Scientist: What surface does this nanobody cover on its target, shikimate kinase from a Bacteroidales bacterium?

Target: MHTTDRIFLVGFMGSGKTTAGRKLASRLGWSFIDLDELIERDNGMSVAKIFAERGEEWFRTVESNALREIGNNRNTVISTGGGTPCFFGNMEFMLKNGLTVYLKMTPEKLNRRLSRSTAGRPLLKNIGKKELPGYISALLNERELWYSRAEITIEIERGNISALLSLIKNRLG

Starting nanobody: QVQLVETGGGLVQPGGSLRLSCTASGFSIRLSVLTWYRQAPGKQRELVAVITSIRNITNYTDSVRGRFTISRDNTKNMVYLQMNSLKPEDTAVYYCNVEYLDSWGQGTQVTVSS

The predicted pose of the binder on its target:
Amino acid sequence: MHTTDRIFLVGFMGSGKTTAGRKLASRLGWSFIDLDELIERDNGMSVAKIFAERGEEWFRTVESNALREIGNNRNTVISTGGGTPCFFGNMEFMLKNGLTVYLKMTPEKLNRRLSRSTAGRPLLKNIGKKELPGYISALLNERELWYSRAEITIEIERGNISALLSLIKNRLG
Amino acid sequence: QVQLVETGGGLVQPGGSLRLSCTASGFSIRLSVLTWYRQAPGKQRELVAVITSIRNITNYTDSVRGRFTISRDNTKNMVYLQMNSLKPEDTAVYYCNVEYLDSWGQGTQVTVSS
Repeated sequence: MHTTDRIFLVGFMGSGKTTAGRKLASRLGWSFIDLDELIERDNGMSVAKIFAERGEEWFRTVESNALREIGNNRNTVISTGGGTPCFFGNMEFMLKNGLTVYLKMTPEKLNRRLSRSTAGRPLLKNIGKKELPGYISALLNERELWYSRAEITIEIERGNISALLSLIKNRLG
Repeated sequence: QVQLVETGGGLVQPGGSLRLSCTASGFSIRLSVLTWYRQAPGKQRELVAVITSIRNITNYTDSVRGRFTISRDNTKNMVYLQMNSLKPEDTAVYYCNVEYLDSWGQGTQVTVSS
């Protein structure tokens, strides 16, 4: 069993993991899974509603279990949630079971992208433009500890995955 | 259901201090990003402070930096806001919240009389 049968995308909310992941899977002829969408389908409700009704620890447990179930899929690109790597040994699991890719984006670019949309992120709609950079900075500073452990770190501009695809193909050998 | 109850507000003179508390019920805050907001009369609610879930990294709006401190006690399921060197412009209703929660408690009133 080759660890290159799966690709896990990690990165902050708004970094474009789902869009890049779909493109990558298409170019590889592989399946694509968005972990948050899978959890939402399995539970019949949005992540935000899951948090509101069941709490974050329940969600993180379900997330960890779902991640481990799909970790046996072959030829699959998996987009993970922004928090996924940070809990329950999930980053260690991904490192052992596939190729990990950190889609890195500067705080400035994240601020611009997150300022345009708050859909599915109720907390962000209550954060003013002047406060958002500090919020992003605090969370990214914490989460970078896990994201930076990824085997590939790359910055993607406007969904252009050509460089990422080349790096991945070099590793698939 | 998830509930957050703010306490500890009151009337205080400029330069004084208050410690606000927020008690969570119906869920554990252990893995949550925790926030404090405030809303002055006639103004929009604004984020005051944030503390992250794992490493307790904090950030503050500029007007309170160096005067306010957010902290958490996961064993008591509580979040705090220590407010020092209070100014009349800090007068507001203060609310705590958690990441992804789309509702608000009643808040706790802080009044700094000049």

Colleague: A mostly helical surface that mixes acidic and hydrophobic residues. CDR1 lies against the target's Glu56, Glu57, Phe87 and Phe88, CDR2 meets the helix bearing Glu142, and CDR3 reaches Phe51 and the stretch around Leu123. Numbering is sequential along each chain, with no antibody scheme. All structures and binding effects here come from computation rather than measurement.

Scientist: Are Leu31Phe, Ser53Pro and Glu99Leu together likely to strengthen binding?

Colleague: Yes, the prediction improves, and this becomes the working design. Binder Phe31 keeps most of leucine's contacts, including target Phe87 and Phe88, while Pro53 rests against target Glu142 where serine makes hydrogen bonds. Leu99 removes a negative charge near target Glu56, meets Ile127 and Tyr135, and bonds through its backbone to Asn126. Aromatic packing and reduced repulsion may both help, but this design cannot separate them.

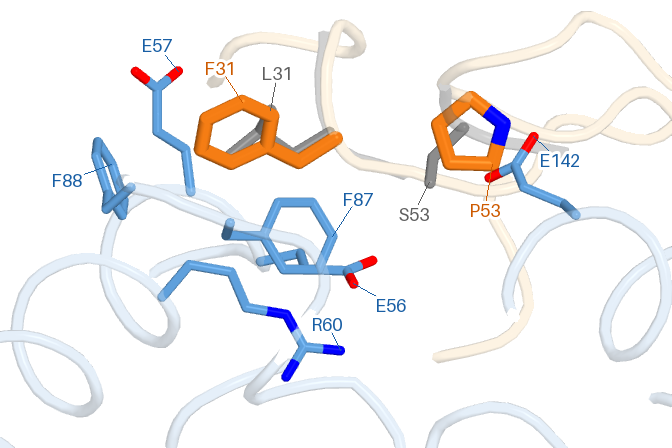
Leu31Phe and Ser53Pro, with old side chains gray, new ones orange, and target residues, including Phe87, Phe88 and Glu142, blue. These views use one predicted model apiece and draw its polar contacts as dashes; the text goes by what most predictions agree on, which may be fewer bonds.

Scientist: Does Pro53Met weaken the interaction?

Colleague: Yes, greatly, by prediction, so proline stays. Methionine reaches target Phe87 and makes a backbone hydrogen bond to Glu142, but binder Ser32 loses its bond to target Glu56, and binder Thr52 leaves target Leu139. The longer side chain may displace its neighbours.

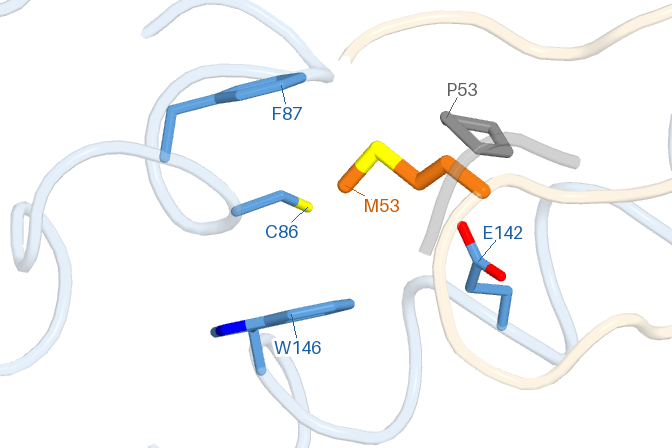
Pro53Met with target Cys86, Phe87, Glu142 and Trp146.

Scientist: Is Arg30Asp with Phe31Asp and Ser32Ala an upgrade over the working design?

Colleague: No, it's a large predicted downgrade, with no reliable placement of the binder. The original residues supply a salt bridge to target Glu57, packing against Phe87 and Phe88, and a hydrogen bond to Glu56. Two aspartates facing those glutamates would plausibly be repelled.

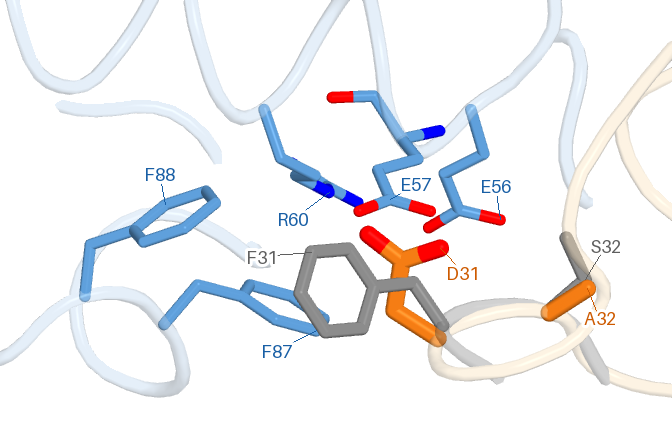
Phe31Asp and Ser32Ala, overlaid on the earlier design's pose, with target Glu56, Glu57, Arg60, Phe87 and Phe88.

Scientist: Could you say whether Phe31Asn, Asn59His and Tyr100Gln make a favourable set?

Colleague: No, the set is computed to be unfavourable. Asn31 keeps only target Phe87 from the ring's partners. Gln100 touches target Leu123 but gives up tyrosine's hold on Phe51, Gly55, Glu56 and Pro122. His59 adds a hydrogen bond to target Glu131, apparently too little to replace two aromatic rings.

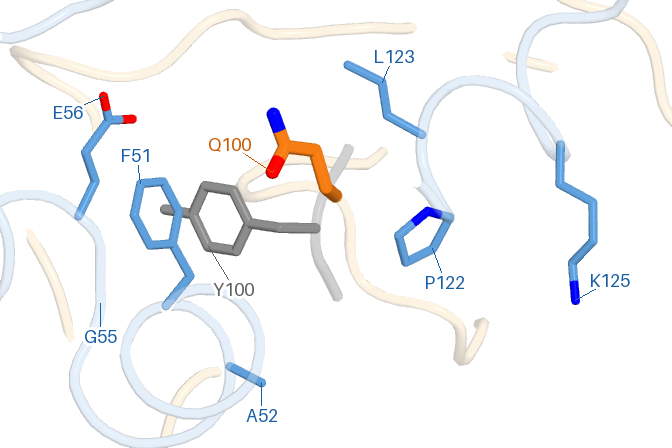
Tyr100Gln with target Phe51, Gly55, Glu56, Pro122 and Leu123.

Scientist: True or false: Leu34Met makes the nanobody a weaker binder.

Colleague: False, it is predicted to bind more strongly, and Met34 joins the working design. Neither side chain at this CDR1 position makes lasting contact with the target, so contacts don't explain the gain. An effect on the nanobody's own packing is possible.

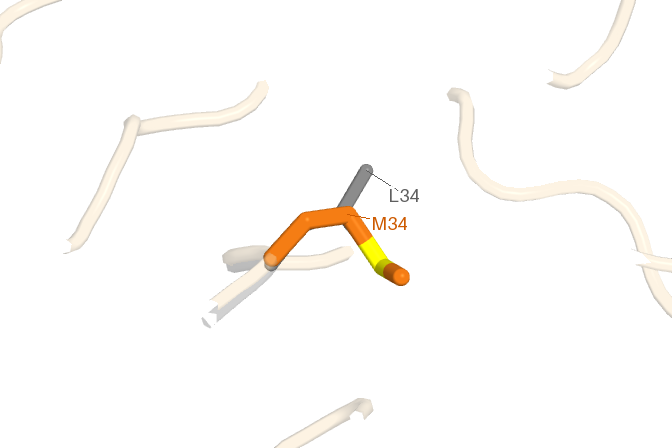
Leu34Met, with no target residue near enough to draw.

Scientist: Does the variant with Phe31Asn and Arg55Gly bind more tightly than the working design?

Colleague: No, far less tightly in the prediction, and its position on the target is uncertain. It gives up the ring that meets target Phe87 and Phe88, along with a CDR2 arginine that bonds to target Asn141. Glycine may also loosen that loop, though each mutation's share is unknown.

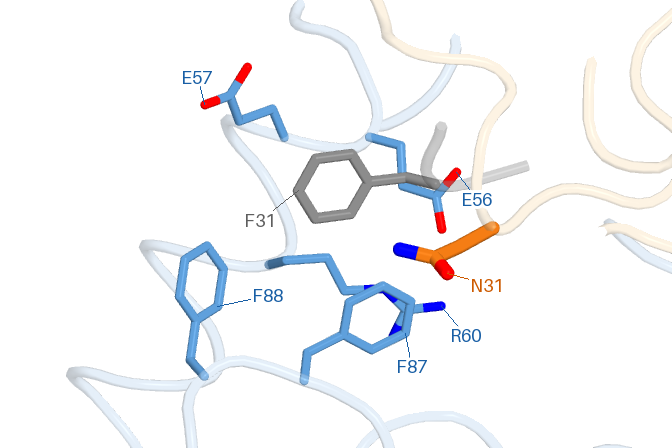
Phe31Asn with target Glu56, Glu57, Arg60, Phe87 and Phe88.

Scientist: Are Met34Leu and Leu99Glu likely to strengthen binding?

Colleague: No, they are expected to weaken it. Glu99 puts a negative charge back near target Glu56 and loses leucine's contacts with Asn126, Ile127 and Tyr135. That looks chemically unhelpful, but the design also undoes the beneficial Met34, so the loss can't be pinned on glutamate.

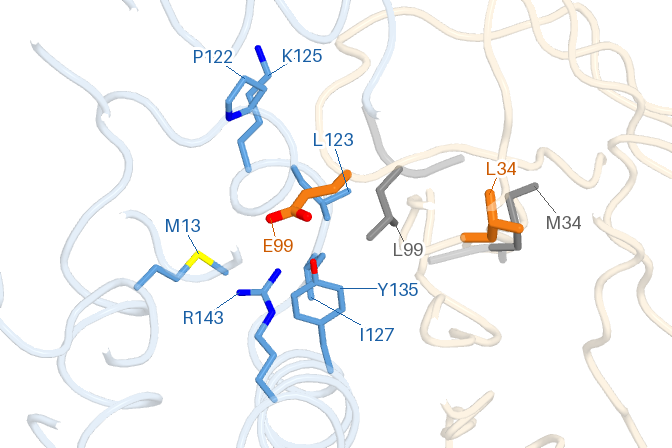
Leu99Glu and Met34Leu with target Leu123, Lys125, Ile127 and Tyr135.

Scientist: Do Phe31Leu, Pro53Asp and Arg55Thr weaken the interaction?

Colleague: Yes, the modelled interaction is much weaker. Leu31 retains only target Glu57 and Phe87. Asp53 forms a salt bridge with target Arg143 but sits near Glu56 and Glu142, where repulsion may outweigh it. Thr55 bonds to target Glu142 while losing arginine's bonds to Asn141.

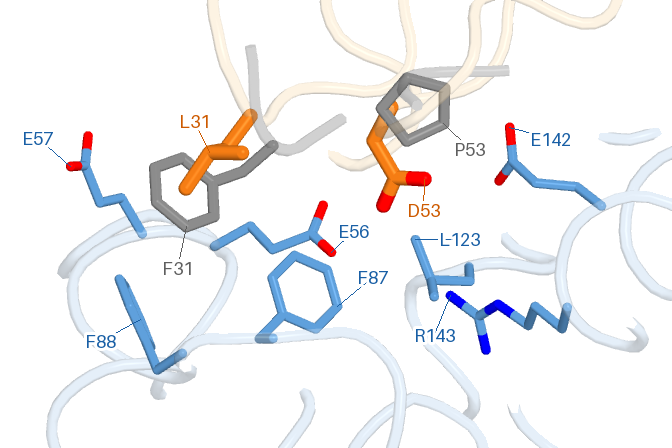
Phe31Leu and Pro53Asp with target Glu56, Glu57, Phe87, Glu142 and Arg143.

Scientist: Is Tyr100Met an upgrade?

Colleague: No, it's a predicted downgrade. In CDR3, methionine still meets target Phe51 and adds Ala48 and Leu123, but loses Gly55, Glu56 and Pro122, including the hydrogen bond to Glu56's backbone. This site seems to suit a ring with a hydroxyl better than a flexible hydrophobic chain.

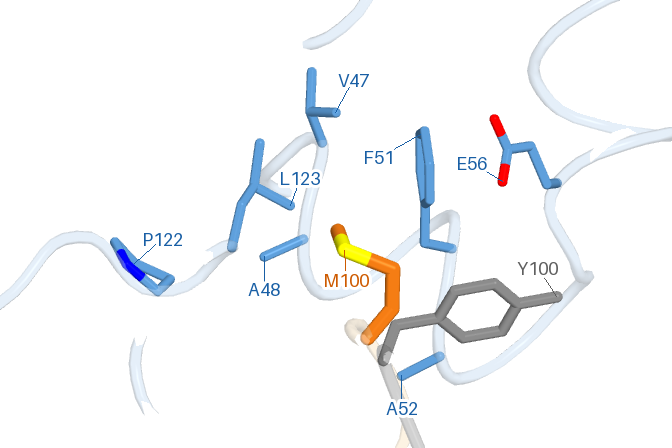
Tyr100Met with target Ala48, Phe51, Glu56, Pro122 and Leu123.

Scientist: Would Ser28Ala with Pro53Leu be favourable?

Colleague: No, the prediction is strongly unfavourable. Binder position 28 only grazes target Glu57 either way. Leu53 reaches target Phe87, but binder Ile54 loses its packing against target Phe87 and Glu142, and binder Phe31 leaves target Arg60. As with methionine, bulk at 53 may crowd out existing contacts.

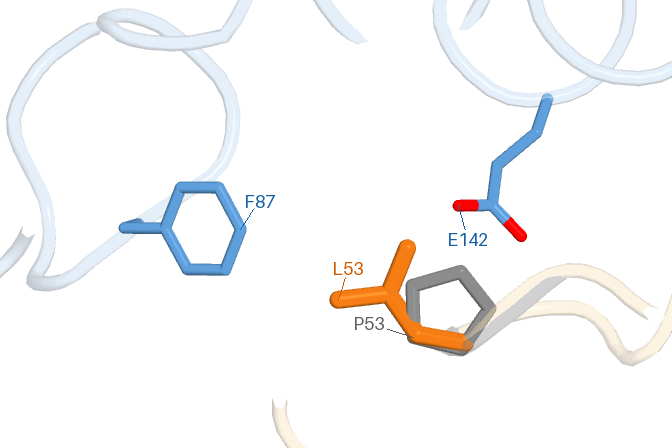
Pro53Leu with target Phe87 and Glu142.

Scientist: True or false: Arg55Gln with Asn59Ser makes a weaker binder.

Colleague: False, computed binding strengthens, and both enter the working design. Gln55 gives up arginine's hydrogen bonds to target Asn141, keeps its contacts with Glu142 and gains packing against Leu145. Ser59 lies against target Gly134 just as asparagine does, and binder Leu99 picks up target Leu123. The added packing may explain the gain, but neither mutation is tested alone.

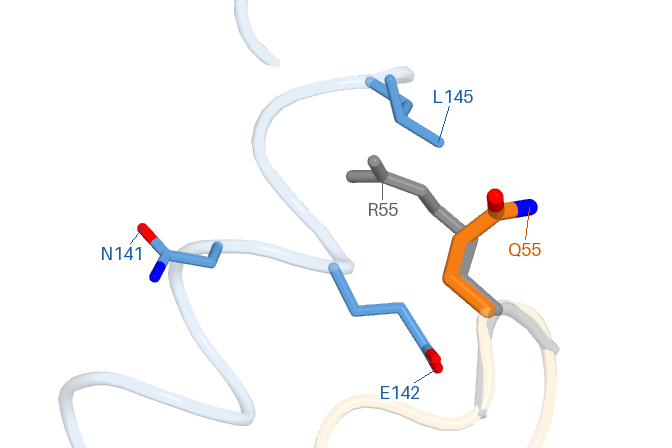
Arg55Gln with target Asn141, Glu142 and Leu145.

Scientist: Does a design with Thr52His, Thr58Ile and Leu99Tyr bind more tightly?

Colleague: No, it is predicted to bind far less tightly, and no dependable pose emerges. In the working design, Thr52 fits against target Ala138 and Leu139 and bonds to Glu142, while Thr58 only brushes target Ala138. Binder Leu99 nestles among target Leu123, Ile127 and Tyr135. Rings at 52 and 99 may be too large for those spaces.

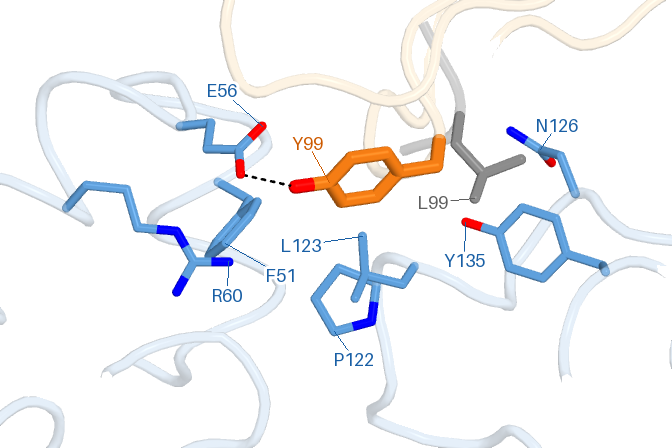
Leu99Tyr with target Glu56, Leu123, Asn126 and Tyr135.

Scientist: Are Pro53Leu and Tyr100Leu likely to strengthen binding?

Colleague: No, they are expected to weaken it sharply. Leu100 touches target Phe51 and Leu123 but has no hydroxyl to offer Glu56's backbone. Leu53 again reaches target Phe87 while binder Phe31 loses target Arg60. Both echo earlier losses, so both may contribute.

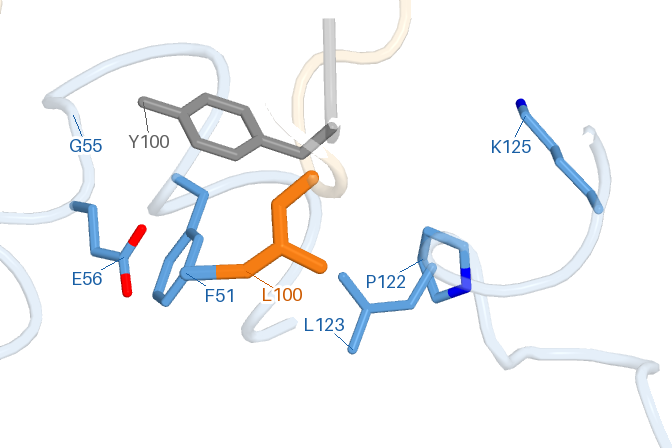
Tyr100Leu with target Phe51, Gly55, Glu56, Pro122 and Leu123.

Scientist: Do Gln55Lys, Leu99Trp and Tyr100Val weaken the interaction?

Colleague: Yes, by a wide predicted margin. Lys55 keeps target Glu142 but loses Leu145. Trp99 meets target Phe51 and Leu123, leaving Asn126, Ile127 and Tyr135, while Val100 merely skims target Ala52. Binder Asp102 also loses its salt bridge to target Lys125, which suggests that CDR3 as a whole sits less well.

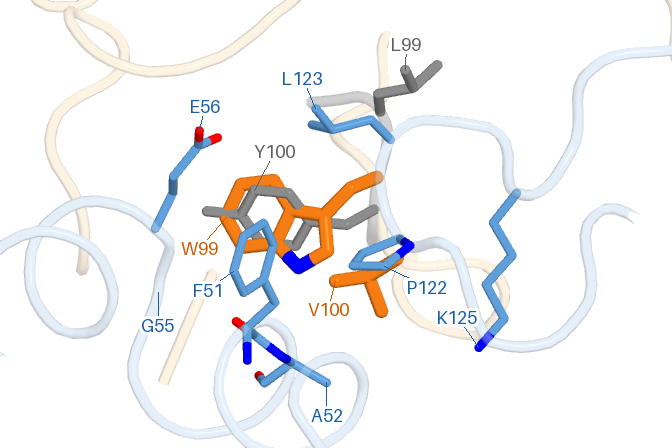
Leu99Trp and Tyr100Val with target Phe51, Ala52, Glu56, Leu123 and Lys125.

Scientist: Is Pro53Ser an upgrade over the working design?

Colleague: No, it's a computed downgrade. Proline hardly touches target Glu142, and serine only grazes Glu142 and Phe87, although binder Val33 loses target Tyr135. Direct contact explains little, so proline's value may lie in holding CDR2 in shape.

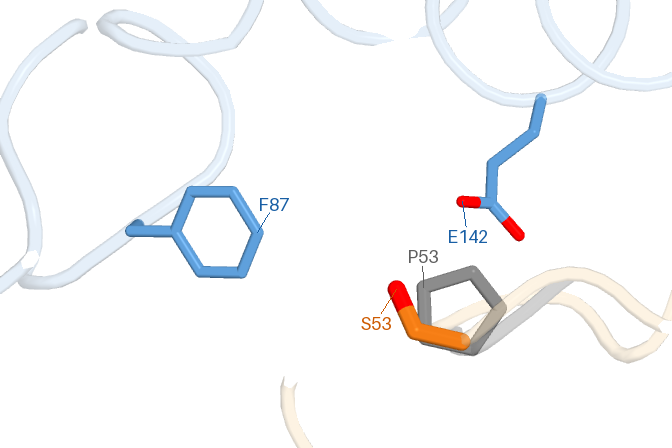
Pro53Ser with target Phe87 and Glu142.

Scientist: Which design is best overall?

Colleague: The one carrying Leu31Phe, Leu34Met, Ser53Pro, Arg55Gln, Asn59Ser and Glu99Leu. Its predicted binding is far better than the starting nanobody's, and its interface is modelled with confidence.

Final nanobody: QVQLVETGGGLVQPGGSLRLSCTASGFSIRFSVMTWYRQAPGKQRELVAVITPIQNITSYTDSVRGRFTISRDNTKNMVYLQMNSLKPEDTAVYYCNVLYLDSWGQGTQVTVSS

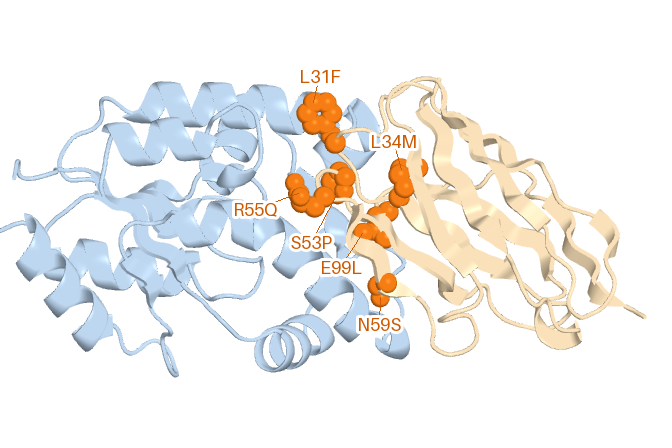
The whole final complex, with the target pale blue, the binder pale orange and side chains that differ from the start as orange spheres.

Scientist: What does this target want from a binder?

Colleague: The predictions favour two aromatic residues on the binder: Phe31 against target Arg60, Phe87 and Phe88, and Tyr100 against target Phe51 and Pro122, with a hydrogen bond to Glu56's backbone. In CDR1, Arg30 and Ser32 provide polar partners for target Glu57 and Glu56. In CDR3, a medium hydrophobic side chain, Leu99, fits target Leu123, Ile127 and Tyr135, while binder Asp102 pairs with target Lys125.

In CDR2, they favour a compact, rigid Pro53, with Thr52, Ile54 and Gln55 hydrogen-bonding to target Glu142. Single mutations support Met34, Pro53 and Tyr100, whereas the preferences at 31, 55, 59 and 99 rest on combined changes.

The predictions argue against acidic side chains near target Glu56, Glu57 and Glu142, long side chains at binder position 53, large rings at 99, and giving up the aromatic residues at 31 and 100.